# Designing a minibinder against a putative ABC transporter ATP-binding protein from Mesonia

Target sequence: MIQTKNLEFSYHSKNGMKFPDISLDQEEDLVIIGDSGKGKTTLLKLLSLLLKPLSGEIFINNTAIHTFSEREKDNFRRKHIGLVFQKSNFIQSLSLIENIQAKILFSKSKVESSAIKTILEDLGIADLMHQRMFALSEGQKQRASIALAVINNPSIILADEPTSSLDDTNSRKVINLLKATAKRSGSNLILVTHDKRIVPEFSKMIEL

Starting binder, 68 residues: MYEKFKKLVKELEKLAKKMDDKEAKEAALFFLRKFKKLVENGEISDEDLEKIIELIEKYIEKVEKKYQ

Here is the predicted structure of the unmutated complex.
């Protein structure tokens, strides 16, 4: 369960961004739509504790996460938050499995090898495990980004424009995979996008 | 950037020898060997090297804070 109340943020000025309140029950998903510059990515960064709100509250399962110390924020992100970005920050010279293993190591996460294989199989990219990232298609790289986001079995998946570089067919496949992955793990899914066509596929919608 | 990479590799190698967690130690040394080979063979872009440098830097900071 995810709740926000009166969230505000400002980068440099007195003109803060005010965000609509969010209320998501177990297994609900949310799409956030808006024009460029309306704060979609800022809102995701607030929810993932990468930015501190100027004011307002964020609750995950009735815990006020906006009050966490930096150590508590690091632990919460590592354990509970999966982030999917439009462009993944893969090391292109490494294989898919090497990128995953590096993320696990350098983030100090603990993930069993069998879980990695299962996730890659579920995403239809297990056969690509030993391929260098530069050899993957954009759709395959996006599936790999989903794998990285869910490898730690998060309770919340936050996706920032995950289909903006994809054609319609591949966009639908990625959205369906994200929703299926969230349902399988019992995670909430929050997705920001410019693409209004996918709004009907979500339980809730917020326009920024 | 190459000199910064070499310095960070040496620093992490030294740190890894002090680590109690056998699996974390082995994984860190494995990736350092992999990164060194990519650089020596010219198989790495400037962009990838920058990402690797940031990765190692952040890891060293986290581990050093634990032991202070």
């Amino acid at each position: 369960m995810i709740q926000t109340k009166n969230l505000e943020f400002s980068y440099h000025s007195k003109n803060g961004m005010k965000f609509p309140d969010i209320s998501l029950d177990q297994e609900e998903d949310l799409v956030i739509i808006g024009d460029s510059g309306k704060g979609k990515t800022t809102l995701l960064k607030l929810l993932s504790l990468l930015l501190k709100p100027l004011s307002g509250e964020i609750f995950i399962n009735n815990t006020a996460i906006h009050t966490f110390s930096e150590r508590e924020k690091d632990n919460f992100r590592r354990k509970h938050i999966g982030l999917v970005f439009q462009k993944s920050n893969f090391i292109q010279s490494l294989s898919l499995i090497e990128n995953i293993q590096a993320k696990i190591l350098f983030s100090k996460s603990k993930v069993e090898s069998s879980a990695i294989k299962t996730i890659l199989e579920d995403l239809g990219i297990a056969d690509l495990m030993h391929q260098r990232m530069f050899a993957l298609s954009e759709g395959q790289k996006q599936r790999a980004s989903i794998a990285l986001a869910v490898i730690n079995n998060p309770s919340i998946i936050l996706a920032d424009e995950p289909t903006s570089s994809l054609d319609d067919t591949n966009s639908r496949k990625v959205i369906n995979l994200l929703k299926a992955t969230a349902k399988r793990s019992g995670s909430n899914l929050i997705l920001v996008t410019h693409d209004k066509r996918i709004v009907p596929e979500f339980s809730k919608m917020i326009e920024l | 950037m190459y000199e910064k990479f070499k310095k960070l590799v040496k620093e992490l190698e030294k740190l890894a020898k002090k680590m109690d967690d056998k699996e974390a130690k082995e994984a860190a040394l494995f990736f350092l060997r992999k990164f060194k080979k990519l650089v020596e063979n010219g198989e790495i872009s400037d962009e990838d090297l920058e990402k690797i440098i940031e990765l190692i830097e952040k890891y060293i900071e986290k581990v050093e804070k634990k032991y202070q």

All structures and changes in binding described here were computed, and none was measured.

## The helical face

In round 1, D48E/L55M/Y59W/K66Y was a large step backward from the starting design in predicted binding. All four positions lay on binder helix 3. D48 had hydrogen-bonded to the target's Q92 and S93, L55 and Y59 had rested against its F106, and Y59 and K66 had reached its K108. The variant could not be placed reliably on the target, and no single replacement could be blamed.

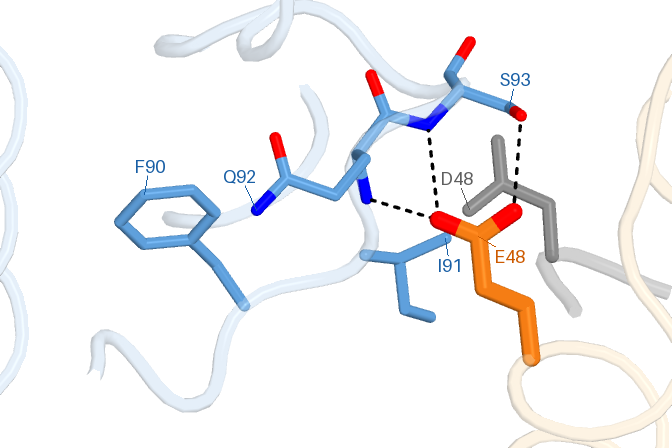
D48E is shown beside target F90, I91, Q92 and S93, with the old side chain gray, the new one orange and target residues blue. Here and below, any dashes link polar atoms that lie close in one sampled model; only those that persist from model to model count as bonds in the text.

Looking at A28G/F31Y/F35Y/E43D in round 2, the computed verdict was strongly unfavorable. On binder helix 2, F31 had nestled among the target's E98, Q101, A102, L105 and F106, while F35 also met F106. No dependable binding arrangement emerged. The added hydroxyls may have suited this largely nonpolar patch poorly, though glycine could also have loosened the helix.

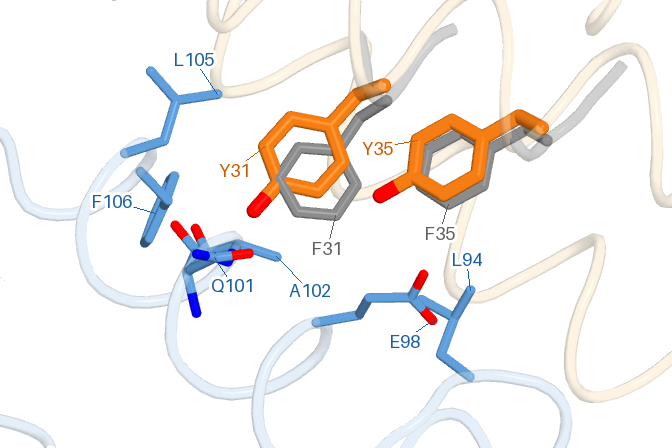
F31Y and F35Y are shown with target L94, E98, Q101, A102, L105 and F106.

For A27P/A28Q/F35H/E43D in round 3, the predicted outcome was a large loss of affinity. Binder A27 had sat against target L105, and loop residue E43 had formed a salt bridge with target R132. The modelled complex became uncertain. Proline disrupts helices and histidine is more polar than phenylalanine, so there were several plausible causes.

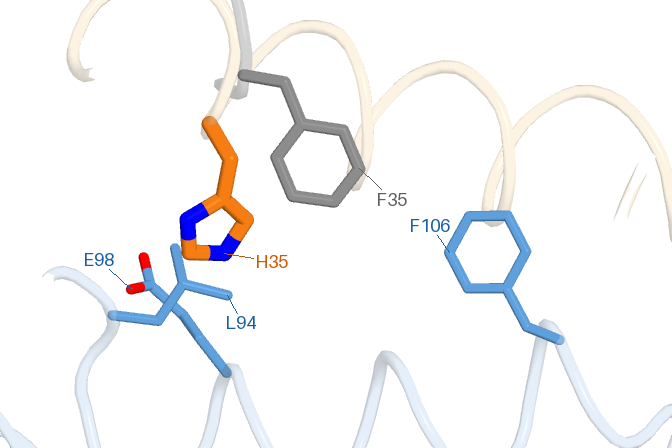
F35H, laid onto the earlier design's pose, is shown with target L94, E98 and F106.

## The charged rim and the target's S93

In round 4, K66E rendered the binder more potent in the prediction. Near the end of helix 3, the lysine had only grazed the target's K108, whereas glutamate formed a salt bridge with it. Turning like charges into an opposite pair probably explained the gain. This design became the running best.

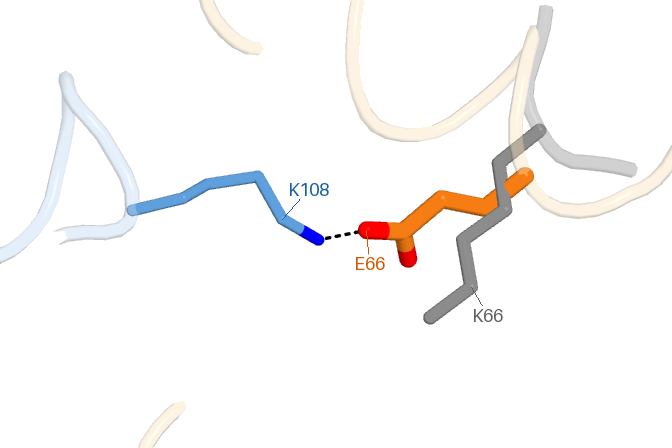
K66E is shown with target K108.

In terms of modelled binding, round 5's F35K/L38E/I56L/Y59F fell far behind the running best. Binder F35 had contacted target F106, L38 had touched S93, and Y59 had spanned L105, F106 and K108; I56 had no consistent partner. The variant found no trustworthy fit. Putting charges at two hydrophobic positions was a likely cost, but neither conservative replacement was tested separately.

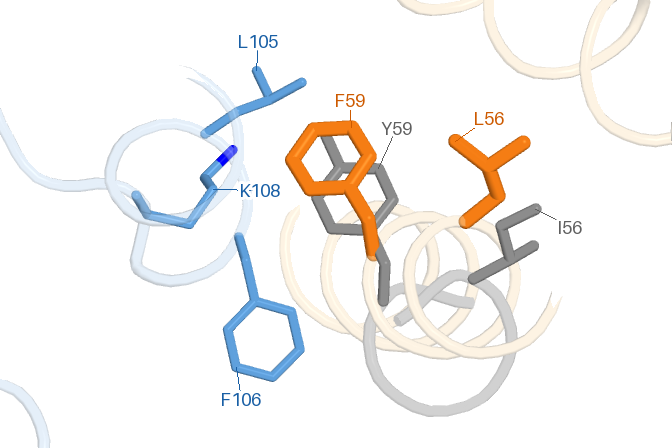
Y59F and I56L are shown with target L105, F106 and K108.

The computed verdict on L38R in round 6 was sharply unfavorable. The leucine on helix 2 had leaned against target S93, while arginine reached L94 and formed a salt bridge with E98. Binder F35 gained contact with target L94, but K34 lost it, F31 lost E98, and E43 lost its backbone hydrogen bond to S93. Binder K62 also came near the target's like-charged R78. The new bridge apparently could not pay for these disturbances.

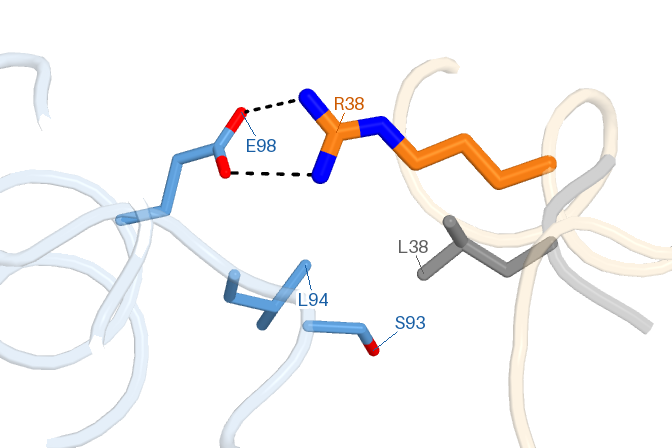
L38R is shown with target S93, L94 and E98.

Round 7 tested K65R, with essentially no predicted change in affinity. The lysine on helix 3 had lacked a regular partner. Arginine made a salt bridge with target D74, while binder Y59 lost touch with target L105. An exposed ion pair competes with water and may add little. The running best kept its lysine.

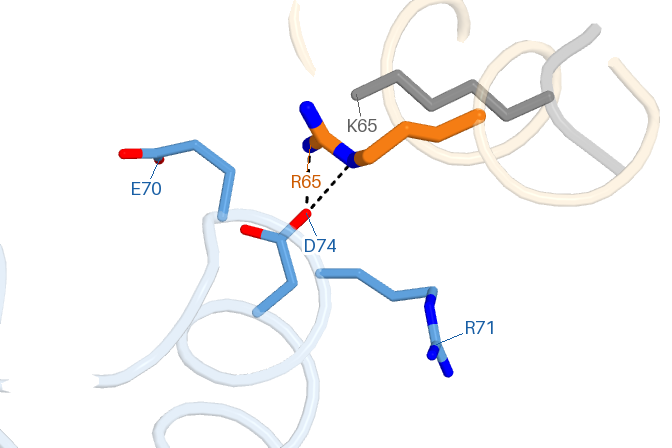
K65R is shown with target E70, R71 and D74.

## Loop contacts on both partners

In round 8, E43S/I44L/D48G/E66D was predicted to make the binder far less potent. S43 kept the backbone hydrogen bond to target S93 but lost the bridge to R132. L44 only brushed the target, and D66 still paired with its K108. Glycine gave up all of D48's contacts with target I91, Q92 and S93, making it the leading suspect.

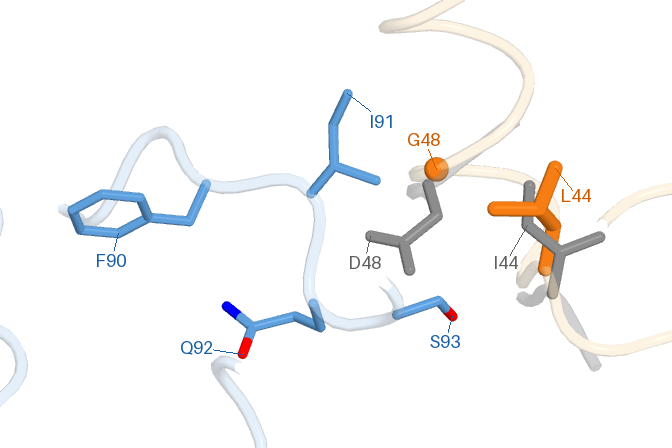
D48G and I44L are shown with target F90, I91, Q92 and S93.

Round 9's D21T/I44L/D48N/K51L was a major step backward in predicted binding. Binder D21 had paired with target K110, and K51 had lain along N89 and I91 while hydrogen-bonding to the backbone of F90. The variant's position on the target was unresolved. Leucine cannot make that side-chain hydrogen bond, and threonine and asparagine lack aspartate's charge, so any of these might have mattered.

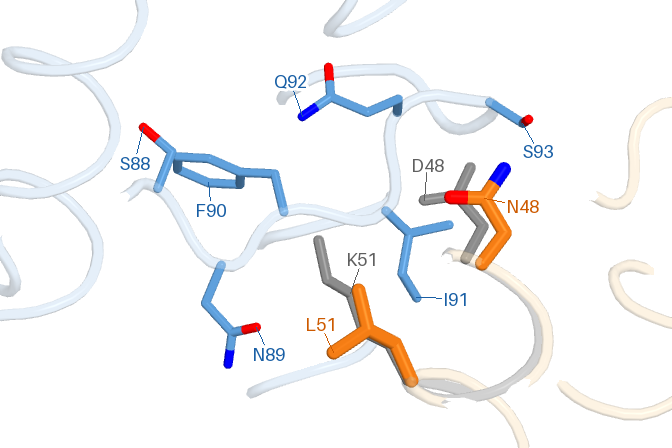
D48N and K51L, laid onto the earlier design's pose, are shown with target S88, N89, F90, I91, Q92 and S93.

For D48M in round 10, the modelled verdict was heavily unfavorable. This replacement alone left the complex without a reliable structure. Aspartate had hydrogen-bonded to the backbone of target Q92 and S93 and to the S93 side chain. Methionine is a poor substitute for a carboxylate in such a network, which suggested that D48 anchored the binder to this loop.

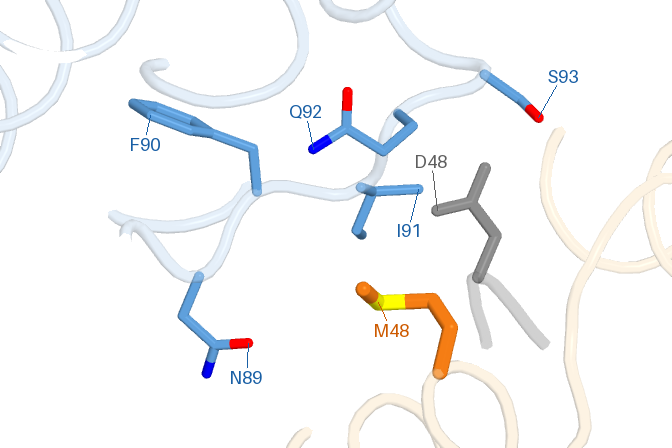
D48M is shown with target N89, F90, I91, Q92 and S93.

The predicted outcome of D21A in round 11 was a steep loss of affinity. Alanine removed the charge through which this binder loop had paired with target K110, and no convincing complex remained. That was a large effect for a peripheral salt bridge, so the aspartate may also have helped shape the binder's own loop.

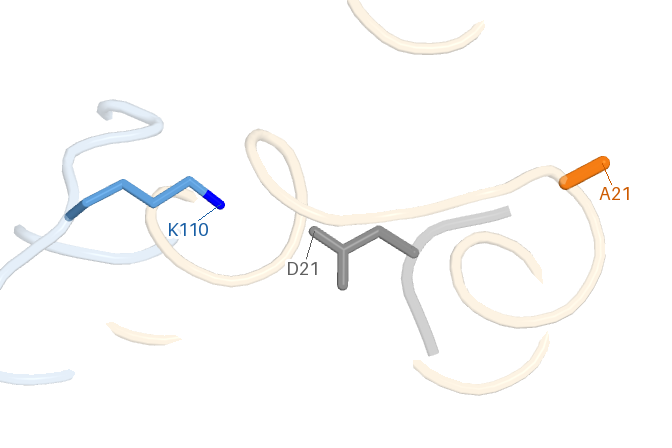
D21A, laid onto the earlier design's pose, is shown with target K110.

## Around the target's L105 and F106

In round 12, L55H rendered the binder more potent in the model. Both side chains lay against target F106 from helix 3. Binder F35 gained contact with target L94 and K62 gained a hydrogen bond to the F106 backbone, while F31 lost contact with F106. The gain may have come from this small resettling, though the contacts did not clearly explain it. H55 joined E66 in the running best.

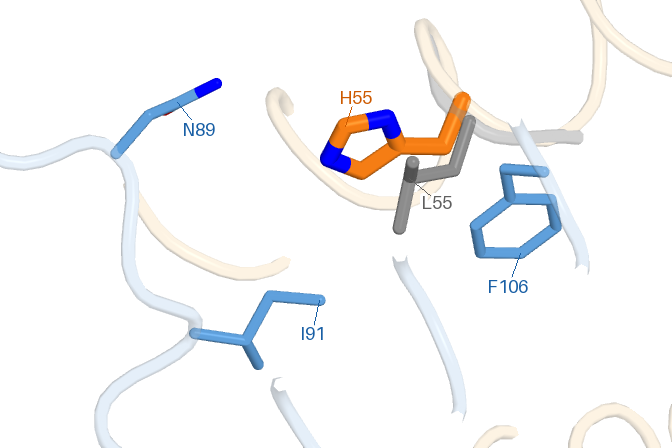
L55H is shown with target N89, I91 and F106.

In terms of predicted binding, round 13's A24G/A27L/E47D/D48E was a long step backward. G24 and L27 stayed near target L105, and D47 lost a faint contact with K87. E48 kept the hydrogen bonds to the target backbone but lost the one to the S93 side chain. Binder K51 let go of target N89 and F90, and K62 of the F106 backbone. Glutamate's extra length may have spoiled the fit, although it was not tested alone.

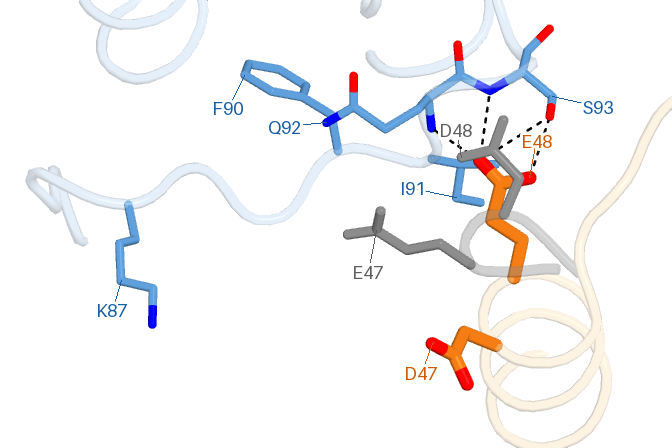
D48E and E47D are shown with target K87, F90, I91, Q92 and S93.

Looking at A28L/K62M/K65R/Y67L in round 14, the computed verdict was favorable. L28 extended alanine's contact with target L105 to F106. M62 traded lysine's hydrogen bond for packing against target D74 and S107, still touching K108. R65 lay against target E70 and paired with D74, while L67 made no lasting contact.

Elsewhere, binder E66 gained a bridge to target R78 and F31 gained contact with L105, while F35 lost L94 and Y59 lost L105. Fuller packing and one less positive charge near the target's basic residues were plausible reasons for the gain. No replacement could take sole credit, and K65R alone had been neutral. All four were carried forward.

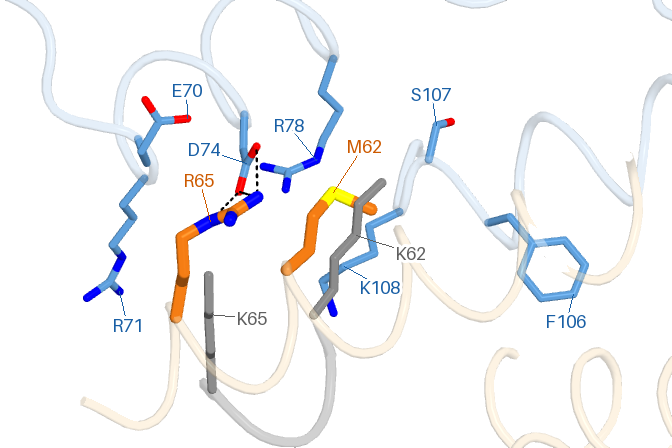
K62M and K65R are shown with target E70, R71, D74, R78, F106, S107 and K108.

## The edges of the interface

For K51N/H55L/M62L/Q68L in round 15, predicted affinity was about unchanged. N51 hydrogen-bonded to the backbone of target N89 as well as F90, and L55 and L62 kept their predecessors' partners. L68 lost a glancing contact with target R71, and binder F31 replaced I56 against target F106. Similar contacts probably explained the tie, which also suggested that H55 was not essential. The running best stood.

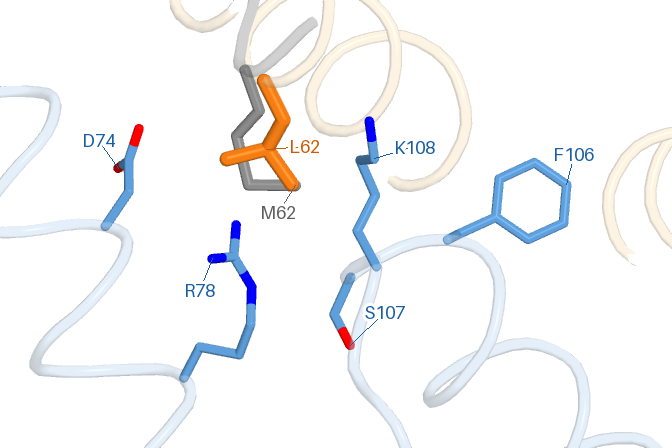
M62L is shown with target D74, R78, F106, S107 and K108.

In round 16, F30I/E43R/V63Q/Q68R left the binder neither more nor less potent in the prediction. The original residues had only skimmed target E98, S93, K108 and R71, respectively. Q63 made a hydrogen bond to K108, and the others made no persistent contact. Binder K34 lost target L94, and F31 again replaced I56 at F106. These positions seemed tolerant, but the replacements were not kept.

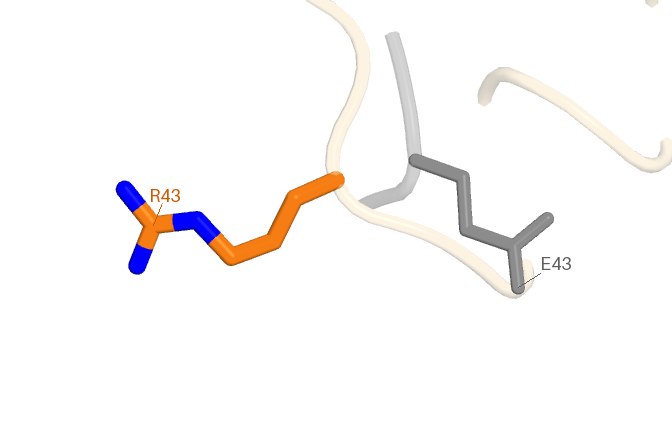
E43R is shown, with no target residue close enough to be drawn.

Round 17's L38R was far behind the running best in predicted binding. Where leucine had rested against target S93, arginine hydrogen-bonded to its backbone and paired with E98, but also approached the like-charged R132. Binder F31, F35 and K51 gained contacts with target F106, L94 and I91, while A27 lost L105, L28 lost F106 and F31 lost E98. As in round 6, the long, charged side chain appeared to disturb helix 2's packing.

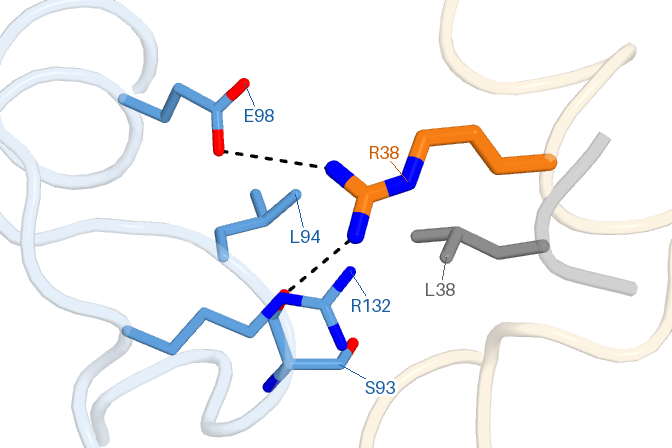
L38R is shown with target S93, L94, E98 and R132.

## What the target wants

The best design overall came from round 14 and carried A28L/L55H/K62M/K65R/E66 in place of the starting residues, E66 arising from K66E, together with Y67L. It had a confidently modelled interface and was predicted to bind far better than the start.

Final sequence: MYEKFKKLVKELEKLAKKMDDKEAKEALLFFLRKFKKLVENGEISDEDLEKIIEHIEKYIEMVERELQ

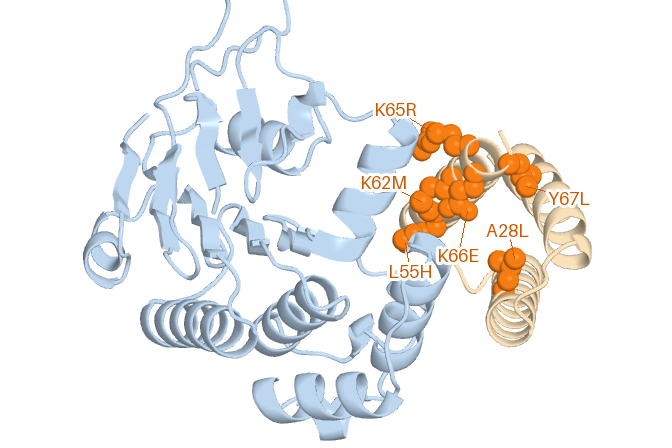
The final complex is shown with the target pale blue, the binder pale orange and side chains that differ from the start as orange spheres.

The predictions favored a largely hydrophobic cover for the target's L105 and F106, supplied by binder A27, L28, F31, F35, I56 and Y59, with histidine or leucine at 55. At the target's N89–S93 loop, they favored aspartate at binder position 48, a hydrogen-bond donor at 51, and nonpolar L38 and I52 alongside.

At the rim, the favored design offered glutamate at 66 to the target's R78 and K108, with an uncharged side chain at 62. K34 and R65 paired with target E98 and D74, though the R65 bridge brought no predicted gain alone.

The predictions argued against replacing D48, removing D21's carboxylate or putting arginine at 38. Less certainly, since these changes came in groups, they also disfavored more polar side chains at 31 and 35. New salt bridges were not favored when they came at the expense of existing packing.